# A Strand and a Helix Against a UspA-Like Protein

Let me start with the chemical problem. Our target is a predicted nucleotide-binding protein from Methanopyri, related to the universal stress protein UspA. The site is a patchwork. One target strand has backbone groups free to pair with a neighbouring strand. Beside it lies a helix that mixes greasy residues, including a tryptophan, with acidic ones. A good binder has to satisfy the backbone, the grease and the charge at once. All structures and binding effects here are computed, and none has been measured.

Target sequence: MPRKILVPFDGSEPAELALKWALLDAHDHGFPIKVMYVVDRSLDLLTGFAPRETVLKELKERGEKILEEAEQIAGELGVDVKIEKKVCVGIPWREIVREAEDDEEINLIVMGSHGRTGPEHAILGSVAENVIRHSPVNVLVVKREKRVEDSVEESSRR

Starting binder, a 65-residue minibinder: MKEKIIIFIQFPRKDGSALRIKVKIEKSSDGEFSVNIYYNDDYLDAEENELLSSFIKRFIKLLRQ

Predicted starting complex, target first:
Amino acid sequence: MPRKILVPFDGSEPAELALKWALLDAHDHGFPIKVMYVVDRSLDLLTGFAPRETVLKELKERGEKILEEAEQIAGELGVDVKIEKKVCVGIPWREIVREAEDDEEINLIVMGSHGRTGPEHAILGSVAENVIRHSPVNVLVVKREKRVEDSVEESSRR
Amino acid sequence: MKEKIIIFIQFPRKDGSALRIKVKIEKSSDGEFSVNIYYNDDYLDAEENELLSSFIKRFIKLLRQ
């Protein structure tokens, strides 16, 4: 049965944890993964005086460099996984869901809870929340945080 | 120092609804793990149970490294 894990990856710590999980799972099962970066068209294309095409090309190139980090992470883990890389332009959660719809081999999305710029105090970033709500496939969203001792340890003294 | 990972999992279902699961994995300073699982529904089918177990086991293995 074909299987491929889609990993939205922007280089953030939650995305890196998600990627490591996916790489280890794919390695053990012999599946490929697809790492994906979305240039957010709604936020970056209307600023400044530079031509739209030039700005878009530069943002795509930055995305490609970020996706090269995924190869480096795989090497550090010592896994042998086929990594497909894709840079898209659009609304991030829509492009992620569309990719899972269009590539029938994708049966799981594994992603971080927040991107590089999301509000840290939110439980989930807007991209992850919308992917969860709209995904046609299973979704795994990861958040790492340090435990707050005081709220749990009110009776630590007895 | 304790580490905590929160995992949100969605399993879409045939009726258009979705099973949503929140998993808290905590690693204590002595290396022991505790896992707390919260569901929006009381039941998982066999495939959903297998996937959930597999996802959690993989995270625990990753955190041991």
């Amino acid at each position: 049965m074909p299987r491929k894990i889609l990993v939205p990856f922007d280089g953030s710590e939650p995305a890196e944890l998600a990627l490591k999980w996916a790489l280890l799972d794919a390695h053990d099962h012999g599946f490929p993964i697809k790492v994906m970066y979305v240039v957010d068209r709604s936020l970056d294309l209307l600023t400044g005086f530079a031509p739209r095409e030039t700005v878009l090309k530069e943002l795509k190139e930055r995305g490609e460099k970020i996706l090269e980090e995924a190869e480096q992470i795989a090497g550090e883990l010592g896994v042998d996984v086929k990594i497909e890389k894709k840079v898209c332009v659009g609304i991030p959660w829509r492009e992620i869901v569309r990719e899972a719809e269009d590539d029938e081999e994708i049966n799981l999305i594994v992603m971080g809870s927040h991107g590089r710029t999301g509000p840290e105090h939110a439980i989930l970033g807007s991209v992850a929340e919308n992917v969860i709500r709209h995904s046609p496939v299973n979704v795994l969203v990861v958040k790492r945080e340090k435990r707050v001792e005081d709220s749990v340890e009110e009776s630590s003294r007895r | 120092m304790k580490e905590k990972i929160i995992i949100f999992i969605q399993f879409p279902r045939k009726d258009g609804s979705a099973l949503r699961i929140k998993v808290k994995i905590e690693k204590s300073s002595d290396g022991e793990f505790s896992v707390n699982i919260y569901y929006n529904d009381d039941y998982l089918d066999a495939e959903e149970n297998e996937l959930l177990s597999s996802f959690i086991k993989r995270f625990i293995k990753l955190l041991r490294q």

In the starting model, the binder's first strand, around residues 4 to 12, pairs with target residues 139 to 145. The binder's helix, around residues 55 to 62, lies against the target helix carrying Trp21, Leu24, Asp25 and Asp28. Each step changes one or two binder residues in the working design, the best version so far. As each mutation comes up, try to guess how it fares.

## Ile5Glu

The first step is on the binder's pairing strand. Ile5 rests against Leu17 of the target, one greasy side chain on another. The mutation puts a negatively charged glutamate there.

Swapping in Ile5Glu is predicted to leave the binder a weaker binder of the target, so the working design stays as it was. The model gives no reliable placement for the variant, so there are no new contacts to read. A likely reason is that a charged side chain is a poor partner for Leu17.

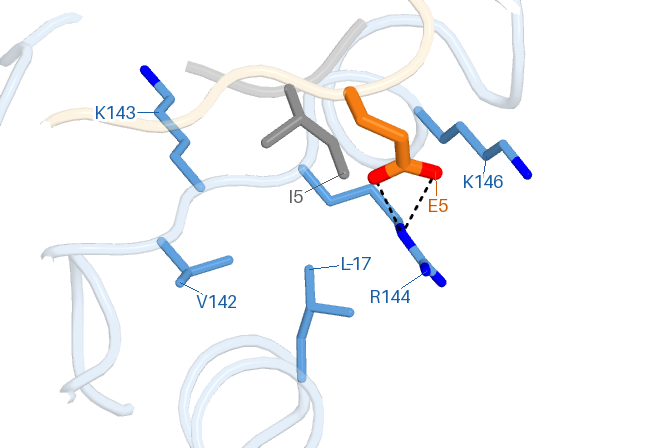
Ile5Glu in close-up, with the old side chain in gray, the new one in orange and target residues, including Leu17, Lys143 and Arg144, in blue. Only one of the repeated predictions is pictured each time, with dashes for its possible hydrogen bonds; the text goes by what most predictions agree on, which may be fewer bonds.

## Ile9Ala/Glu26Gln

Now two mutations together. Ile9, on the same strand, only grazes the target's Val139, and alanine trims it to a stub. Glu26, on the second strand, has no steady contact with the target, and glutamine removes its charge.

For the Ile9Ala/Glu26Gln variant, predicted affinity falls relative to the working design, which is kept. Again the model offers no trustworthy pose. The loss of greasy bulk at position 9 may matter, but the two mutations came as a pair and this step can't separate them.

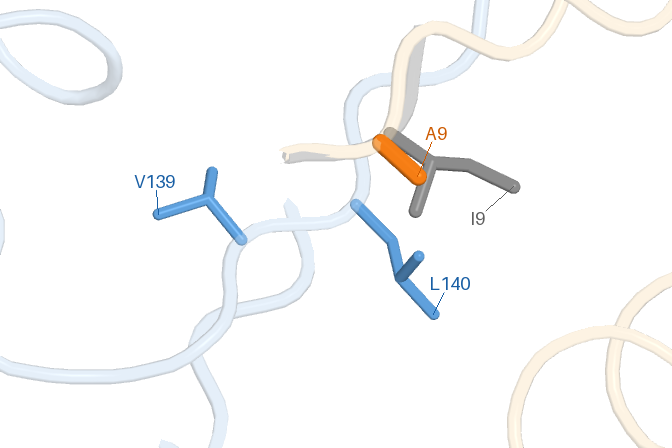
Ile9Ala in close-up, with the target's Val139 and Leu140.

## Pro12Val

Pro12 sits near the end of the binder's first strand, against Val137 and Asn138 of the target. Valine is also greasy, but it lacks proline's closed ring.

Once Pro12Val is introduced, the binder becomes a tighter binder, by prediction, and valine joins the working design. Val12 now rests on Pro136 and Val137, and its backbone hydrogen-bonds to Asn138. Elsewhere, Arg20 of the binder settles on Ile132, while Ile6 loses its packing on Glu145 and Phe11 its packing on Asn138. The new backbone bond probably helps, since valine's backbone is freer to hydrogen-bond than proline's.

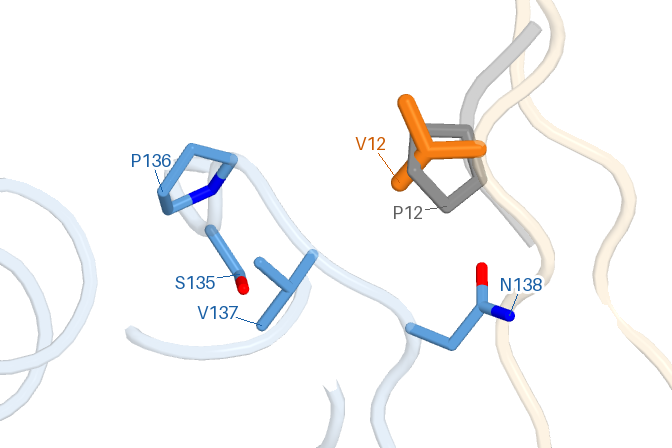
Pro12Val in close-up, with the target's Pro136, Val137 and Asn138.

## Arg58Lys/Gln65Met

We move to the binder's helix. Arg58 lies over Trp21 and Leu24 and forms salt bridges with both Asp25 and Asp28. Lysine keeps the positive charge on a different side chain. In the same step Gln65, at the tail end, where it only brushes Leu77, becomes methionine.

The Arg58Lys/Gln65Met variant shows better predicted binding, and both mutations are carried forward. Lys58 keeps its salt bridge with Asp28 but not the one with Asp25. Met65 now packs against Leu24, and Ile6 regains its contact with Glu145. Greasy Met65 meeting greasy Leu24 is a plausible gain, though the step doesn't isolate it.

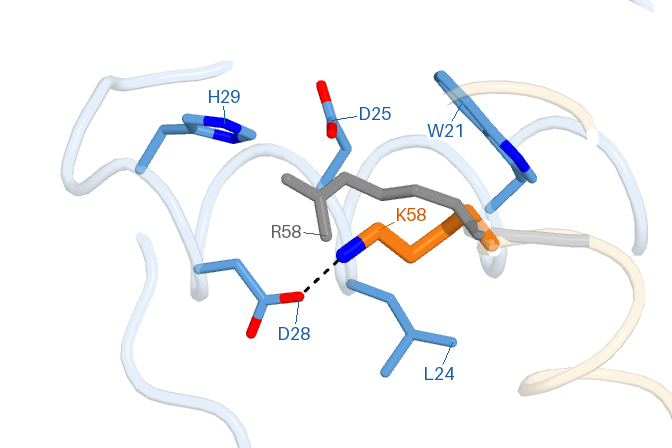
Arg58Lys in close-up, with the target's Trp21, Leu24, Asp25 and Asp28.

## Ile6Thr

Back to the strand. The backbone of Ile6 pairs with that of Lys143, while its greasy side chain leans on the acidic Glu145. Threonine is smaller and carries a hydroxyl group.

Swapping in Ile6Thr should leave the binder a stronger binder of the target, so the model says, and threonine stays in the working design. The backbone pairing survives, Thr6 gains a hydrogen bond to Glu145, and Phe8 adds packing on Val141. My inference is that a small polar residue suits Glu145 better than isoleucine does.

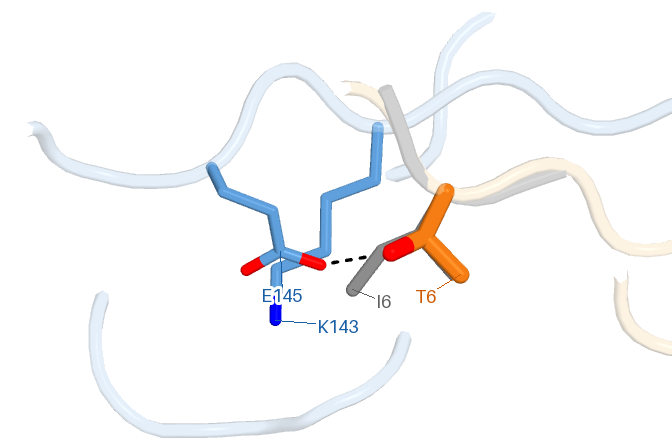
Ile6Thr in close-up, with the target's Lys143 and Glu145.

## Val12Met

Position 12 returns. Val12 touches Pro136 and Val137, and its backbone bonds to Asn138. Methionine is longer and more flexible, but still greasy.

For the Val12Met variant, predicted affinity stays level with the working design, which keeps its valine. Met12 holds on to Val137 and the backbone bond to Asn138 but lets go of Pro136. Since the bond and much of the greasy contact persist, a level result seems reasonable.

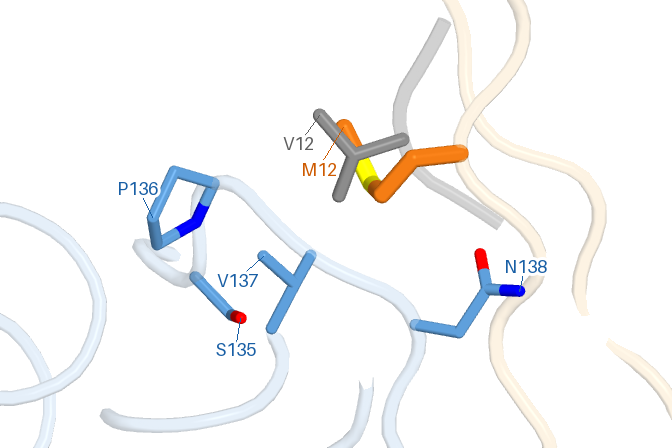
Val12Met in close-up, with the target's Pro136, Val137 and Asn138.

## Thr6Tyr/Lys58Trp

This step puts large aromatic rings at two positions. Thr6 hydrogen-bonds to Glu145. Lys58 packs on Trp21, Leu24 and Asp25 and pairs its charge with Asp28. Tyrosine replaces the first, tryptophan the second.

Once Thr6Tyr/Lys58Trp is introduced, the binder becomes a much weaker binder, according to the prediction, and neither mutation is kept. Trp58 does cover Trp21, Leu24, Asp25 and Asp28, but the salt bridge is gone, and so is the bond from position 6 to Glu145. Met1, Lys4 and Leu62 each lose a contact too, while Phe59 picks up Leu17. Losing a positive charge beside two aspartates is a likely part of the cost, though the pair can't be split.

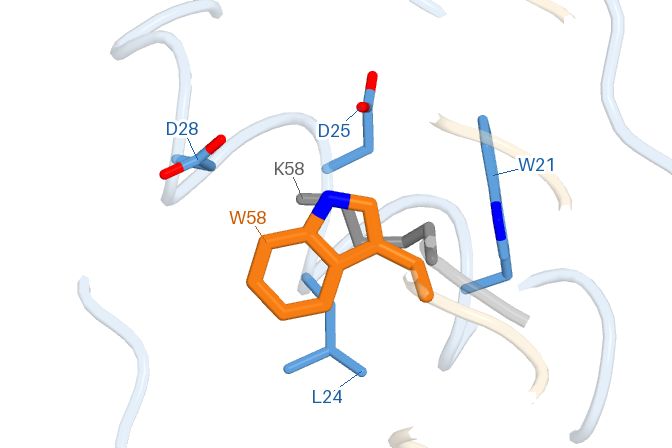
Lys58Trp in close-up, with the target's Trp21, Leu24, Asp25 and Asp28.

## Phe11Tyr/Arg20Thr

Here both starting contacts are light. Phe11, on the first strand, skims Asn138, and Arg20, on the second, skims Ile132. Tyrosine adds a hydroxyl to the ring at 11, and threonine shortens position 20 and removes its charge.

The Phe11Tyr/Arg20Thr variant shows poorer predicted binding, and the working design is unchanged. Both new residues make the same faint contacts as before. Farther away, Met1 loses Arg147 and Phe8 loses its packing on Val141. Nothing at the two mutated positions accounts for the drop.

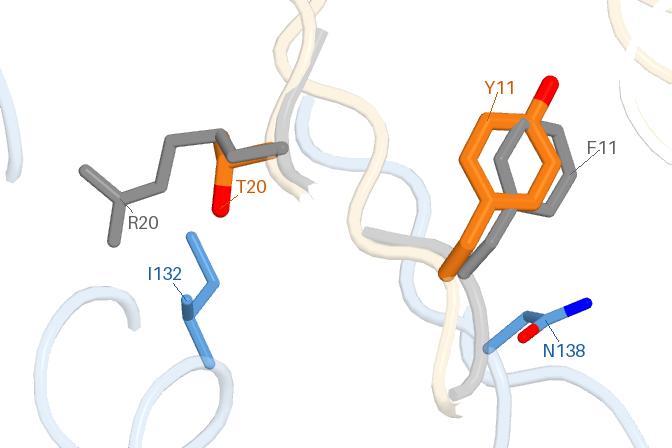
Arg20Thr and Phe11Tyr in close-up, with the target's Ile132 and Asn138.

## Phe8Tyr/Phe59Ala

Phe8 sits mid-strand, packed on Ile123, Leu124 and Val141, with its backbone paired to Val141. Phe59, on the helix, covers Trp21, Leu140 and Val142. The first becomes tyrosine, and the second shrinks to alanine.

Swapping in Phe8Tyr/Phe59Ala is expected to leave an equally good binder of the target, and the working design stands. Tyr8 keeps every old contact and adds Lys143. Ala59 only grazes Trp21, while Ile7 gains Val142, and Met1 and Met65 each lose a contact. The gains may offset the losses, but the pairing hides each mutation's share.

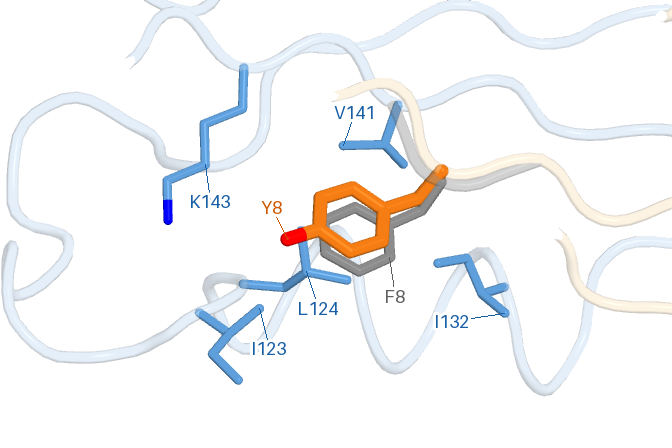
Phe8Tyr in close-up, with the target's Ile123, Leu124, Val141 and Lys143.

## Phe55Met/Phe59Ile

Two helix phenylalanines change at once. Phe55 packs on Trp21, Leu108 and Leu140, and its backbone bonds to Trp21. Phe59 covers Trp21, Leu140 and Val142. Both replacements are greasy but have no ring.

For the Phe55Met/Phe59Ile variant, affinity is predicted to fall below that of the working design, which is retained. Met55 keeps the backbone bond but loses Leu108, and Ile59 is left with Trp21 alone. Leu51 and Ser54 gain contacts with Trp21 and Asp25, and Met65 lets go of Leu24. Losing aromatic surface near Trp21 is a fair suspect, with the blame undivided.

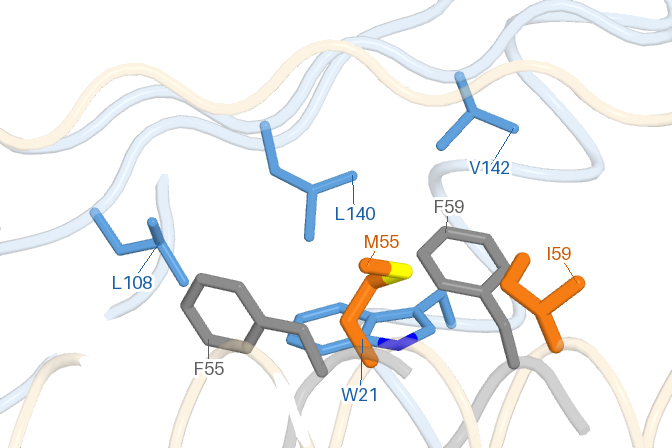
Phe55Met and Phe59Ile in close-up, with the target's Trp21, Leu108, Leu140 and Val142.

## Leu62Phe

One turn along the helix, Leu62 nestles among Leu17, Lys20, Trp21 and Leu24. Phenylalanine is also greasy, but bulkier.

Once Leu62Phe is introduced, the binder becomes a far weaker binder in the model, and leucine remains. Phe62 still meets Leu17, Lys20 and Leu24 but loses Trp21. The backbone bond from Phe55 to Trp21 disappears as well, along with Met1's contact with Arg147. The larger ring probably doesn't fit a space that leucine fills.

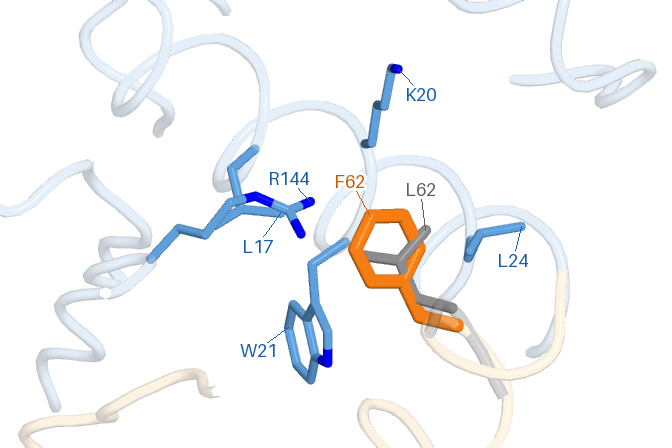
Leu62Phe in close-up, with the target's Leu17, Lys20, Trp21 and Leu24.

## Phe59Pro

Phe59 is up again, on its own this time, with its contacts to Trp21, Leu140 and Val142. The replacement is proline, in the middle of a helix.

The Phe59Pro variant shows much poorer predicted binding, and phenylalanine stays. Pro59 reaches only Trp21. Ile7, Ile9 and Lys61 pick up contacts, while Leu62 loses Leu17 and Met65 loses Leu24. Proline is a well-known helix breaker, and that likely outweighs the lost side chain, given that alanine here, alongside Phe8Tyr, came out level.

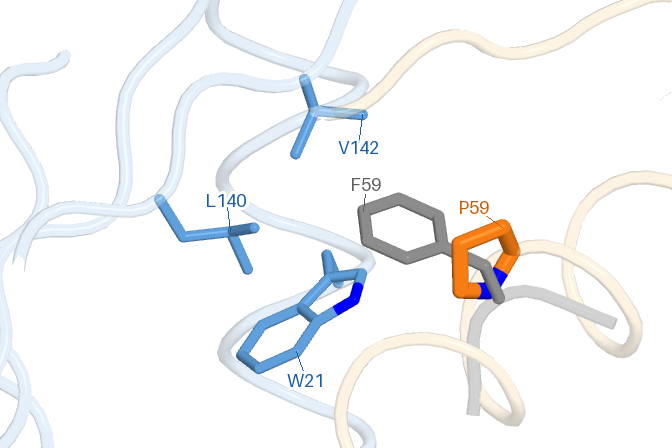
Phe59Pro in close-up, with the target's Trp21, Leu140 and Val142.

## Ile5Leu/Phe55Tyr

Two gentle mutations now. Ile5 at this stage makes only light contact with Leu17, Lys143 and Arg144, and leucine simply rearranges its carbons. Phe55, with its packing on Trp21, Leu108 and Leu140, gains a hydroxyl as tyrosine.

Swapping in Ile5Leu/Phe55Tyr is predicted to leave the binder a stronger binder of the target, and both mutations enter the working design. Leu5 packs on Arg144, and Tyr55 keeps all of Phe55's contacts, backbone bond included. Ile9 gains Leu140, while Ile7 and Phe59 lose it. Both changes preserve the character of the old side chain, but the contacts don't show which one brings the gain.

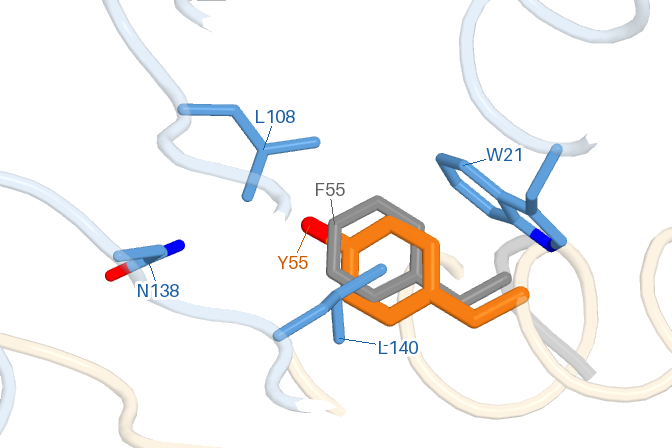
Phe55Tyr in close-up, with the target's Trp21, Leu108 and Leu140.

## Ala18Lys

Ala18, on the binder's second strand, has no steady contact with the target. Lysine gives it a long, positively charged arm.

For the Ala18Lys variant, predicted affinity stays level, and the working design keeps its alanine. The new side chain does reach over and hydrogen-bond to the backbone of Arg133. Perhaps bringing a positive charge near an arginine cancels some of the benefit.

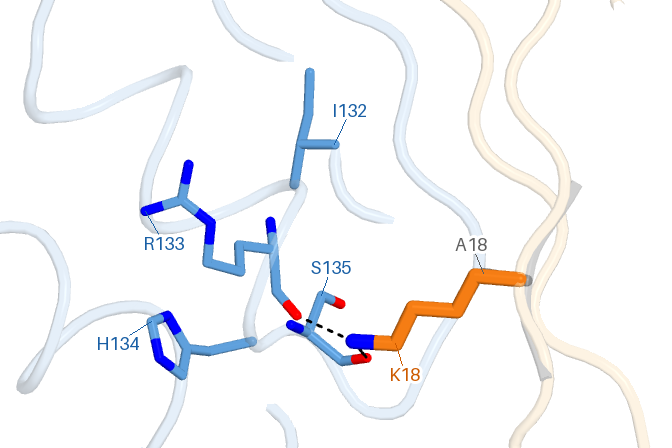
Ala18Lys in close-up, with the target's Ile132, Arg133 and His134.

## Arg20Ala

Arg20 packs on Ile132. Alanine removes nearly all of that side chain.

Once Arg20Ala is introduced, the binder becomes neither a tighter nor a weaker binder, as far as the model can tell, and arginine stays. Ala20 has no steady contact with the target. The packing on Ile132 therefore seems to contribute little.

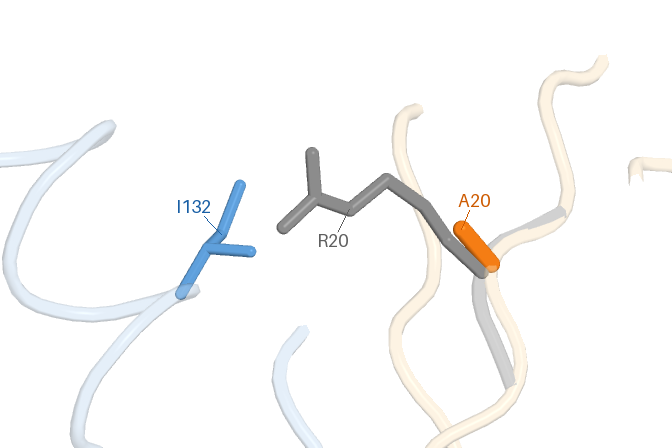
Arg20Ala in close-up, with the target's Ile132.

## Leu63Phe

Leu63 lies on the helix and just grazes Arg144. Phenylalanine is the bulkier replacement.

The Leu63Phe variant shows poorer predicted binding, and leucine is kept. Phe63 grazes Arg144 exactly as leucine did, so the contacts leave the drop unexplained.

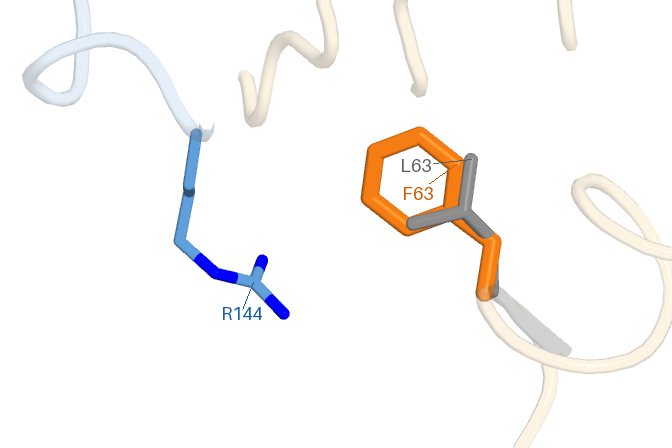
Leu63Phe in close-up, with the target's Arg144.

## Lys58Arg

This mutation restores the original arginine at position 58. Lys58 packs on Trp21, Leu24 and Asp25 and bridges to Asp28.

Swapping in Lys58Arg is predicted to leave an equally good binder of the target, and lysine stays in the working design. Arg58 keeps the packing and bridges to both Asp25 and Asp28. Either positive charge appears to serve here, which suggests that Met65 mattered more when Arg58Lys and Gln65Met arrived together.

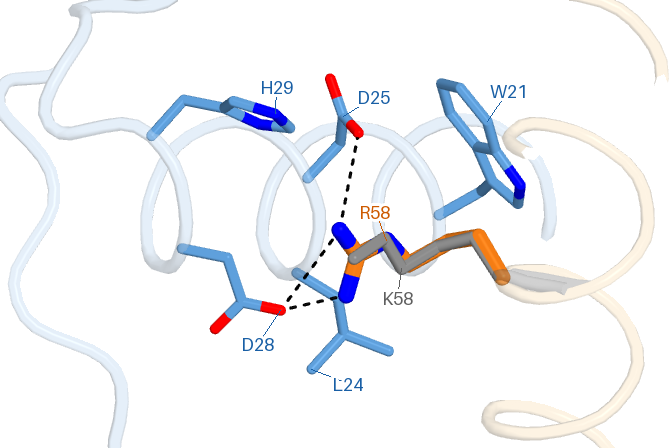
Lys58Arg in close-up, with the target's Trp21, Leu24, Asp25 and Asp28.

## Phe11Tyr/Lys58Arg

Lys58Arg comes back, now joined by Phe11Tyr. Lys58 has the contacts we have just seen, and Phe11 still only brushes Asn138.

For the Phe11Tyr/Lys58Arg variant, affinity is predicted to fall relative to the working design, which is unchanged. Arg58 bridges to both aspartates but gives up Leu24, and Tyr11 brushes Asn138 as before. Lys58Arg alone was level, so suspicion falls on Phe11Tyr, although its contacts don't show why.

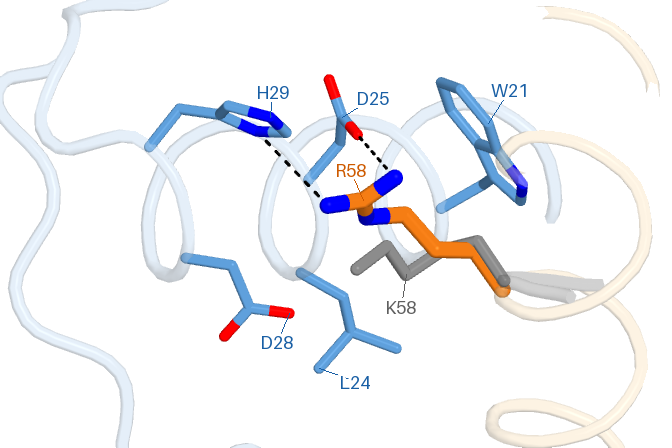
Lys58Arg in close-up, with the target's Trp21, Leu24, Asp25 and Asp28.

## The Overall Best

The best design overall is the working design as it stood after Ile5Leu/Phe55Tyr. It carries Ile5Leu, Ile6Thr, Pro12Val, Phe55Tyr, Arg58Lys and Gln65Met, and it is predicted to bind far better than the starting design.

Final sequence: MKEKLTIFIQFVRKDGSALRIKVKIEKSSDGEFSVNIYYNDDYLDAEENELLSSYIKKFIKLLRM

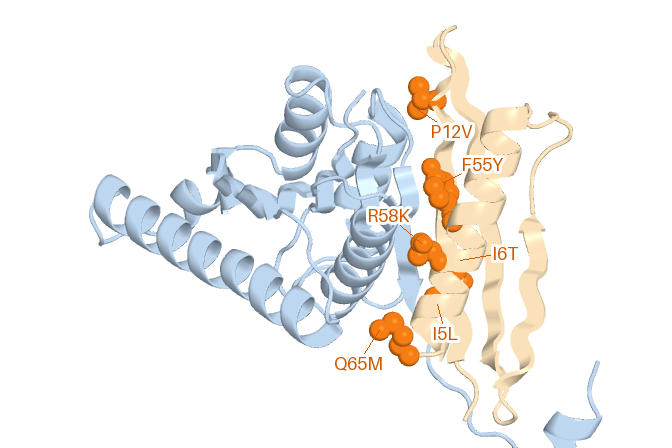
The whole final complex, with the target in pale blue, the binder in pale orange and the side chains that differ from the start as orange spheres.

## What This Target Wants from a Binder

The predictions favor a binder with two working faces. The first is a strand that pairs with target residues 139 to 145. On it, position 5 should be greasy, since glutamate does badly there. Position 6 favors a small polar threonine near Glu145. Position 12 does well with valine or methionine, whose backbones bond to Asn138. Phe11 is best left alone, since both variants with tyrosine there fall. Phe8 and Gln10 make steady contacts in the final model, but Phe8 was changed only in a pair and Gln10 never.

The second face is a helix over Trp21. Position 55 appears to want an aromatic ring, position 62 a leucine rather than a phenylalanine, and position 58 a positive charge facing Asp25 and Asp28. Lysine and arginine serve equally well there, while tryptophan appeared only in a pair that failed badly. Position 59 should not be proline, and its need for a large side chain remains unsettled. A greasy Met65 against Leu24 probably helps, though no step tests it alone.

Positions 18 and 20 look forgiving, at least to the single mutations tried. What the predictions warn against is a negative charge near Leu17, extra bulk at positions 62 and 63, and a helix breaker in the middle of the helix.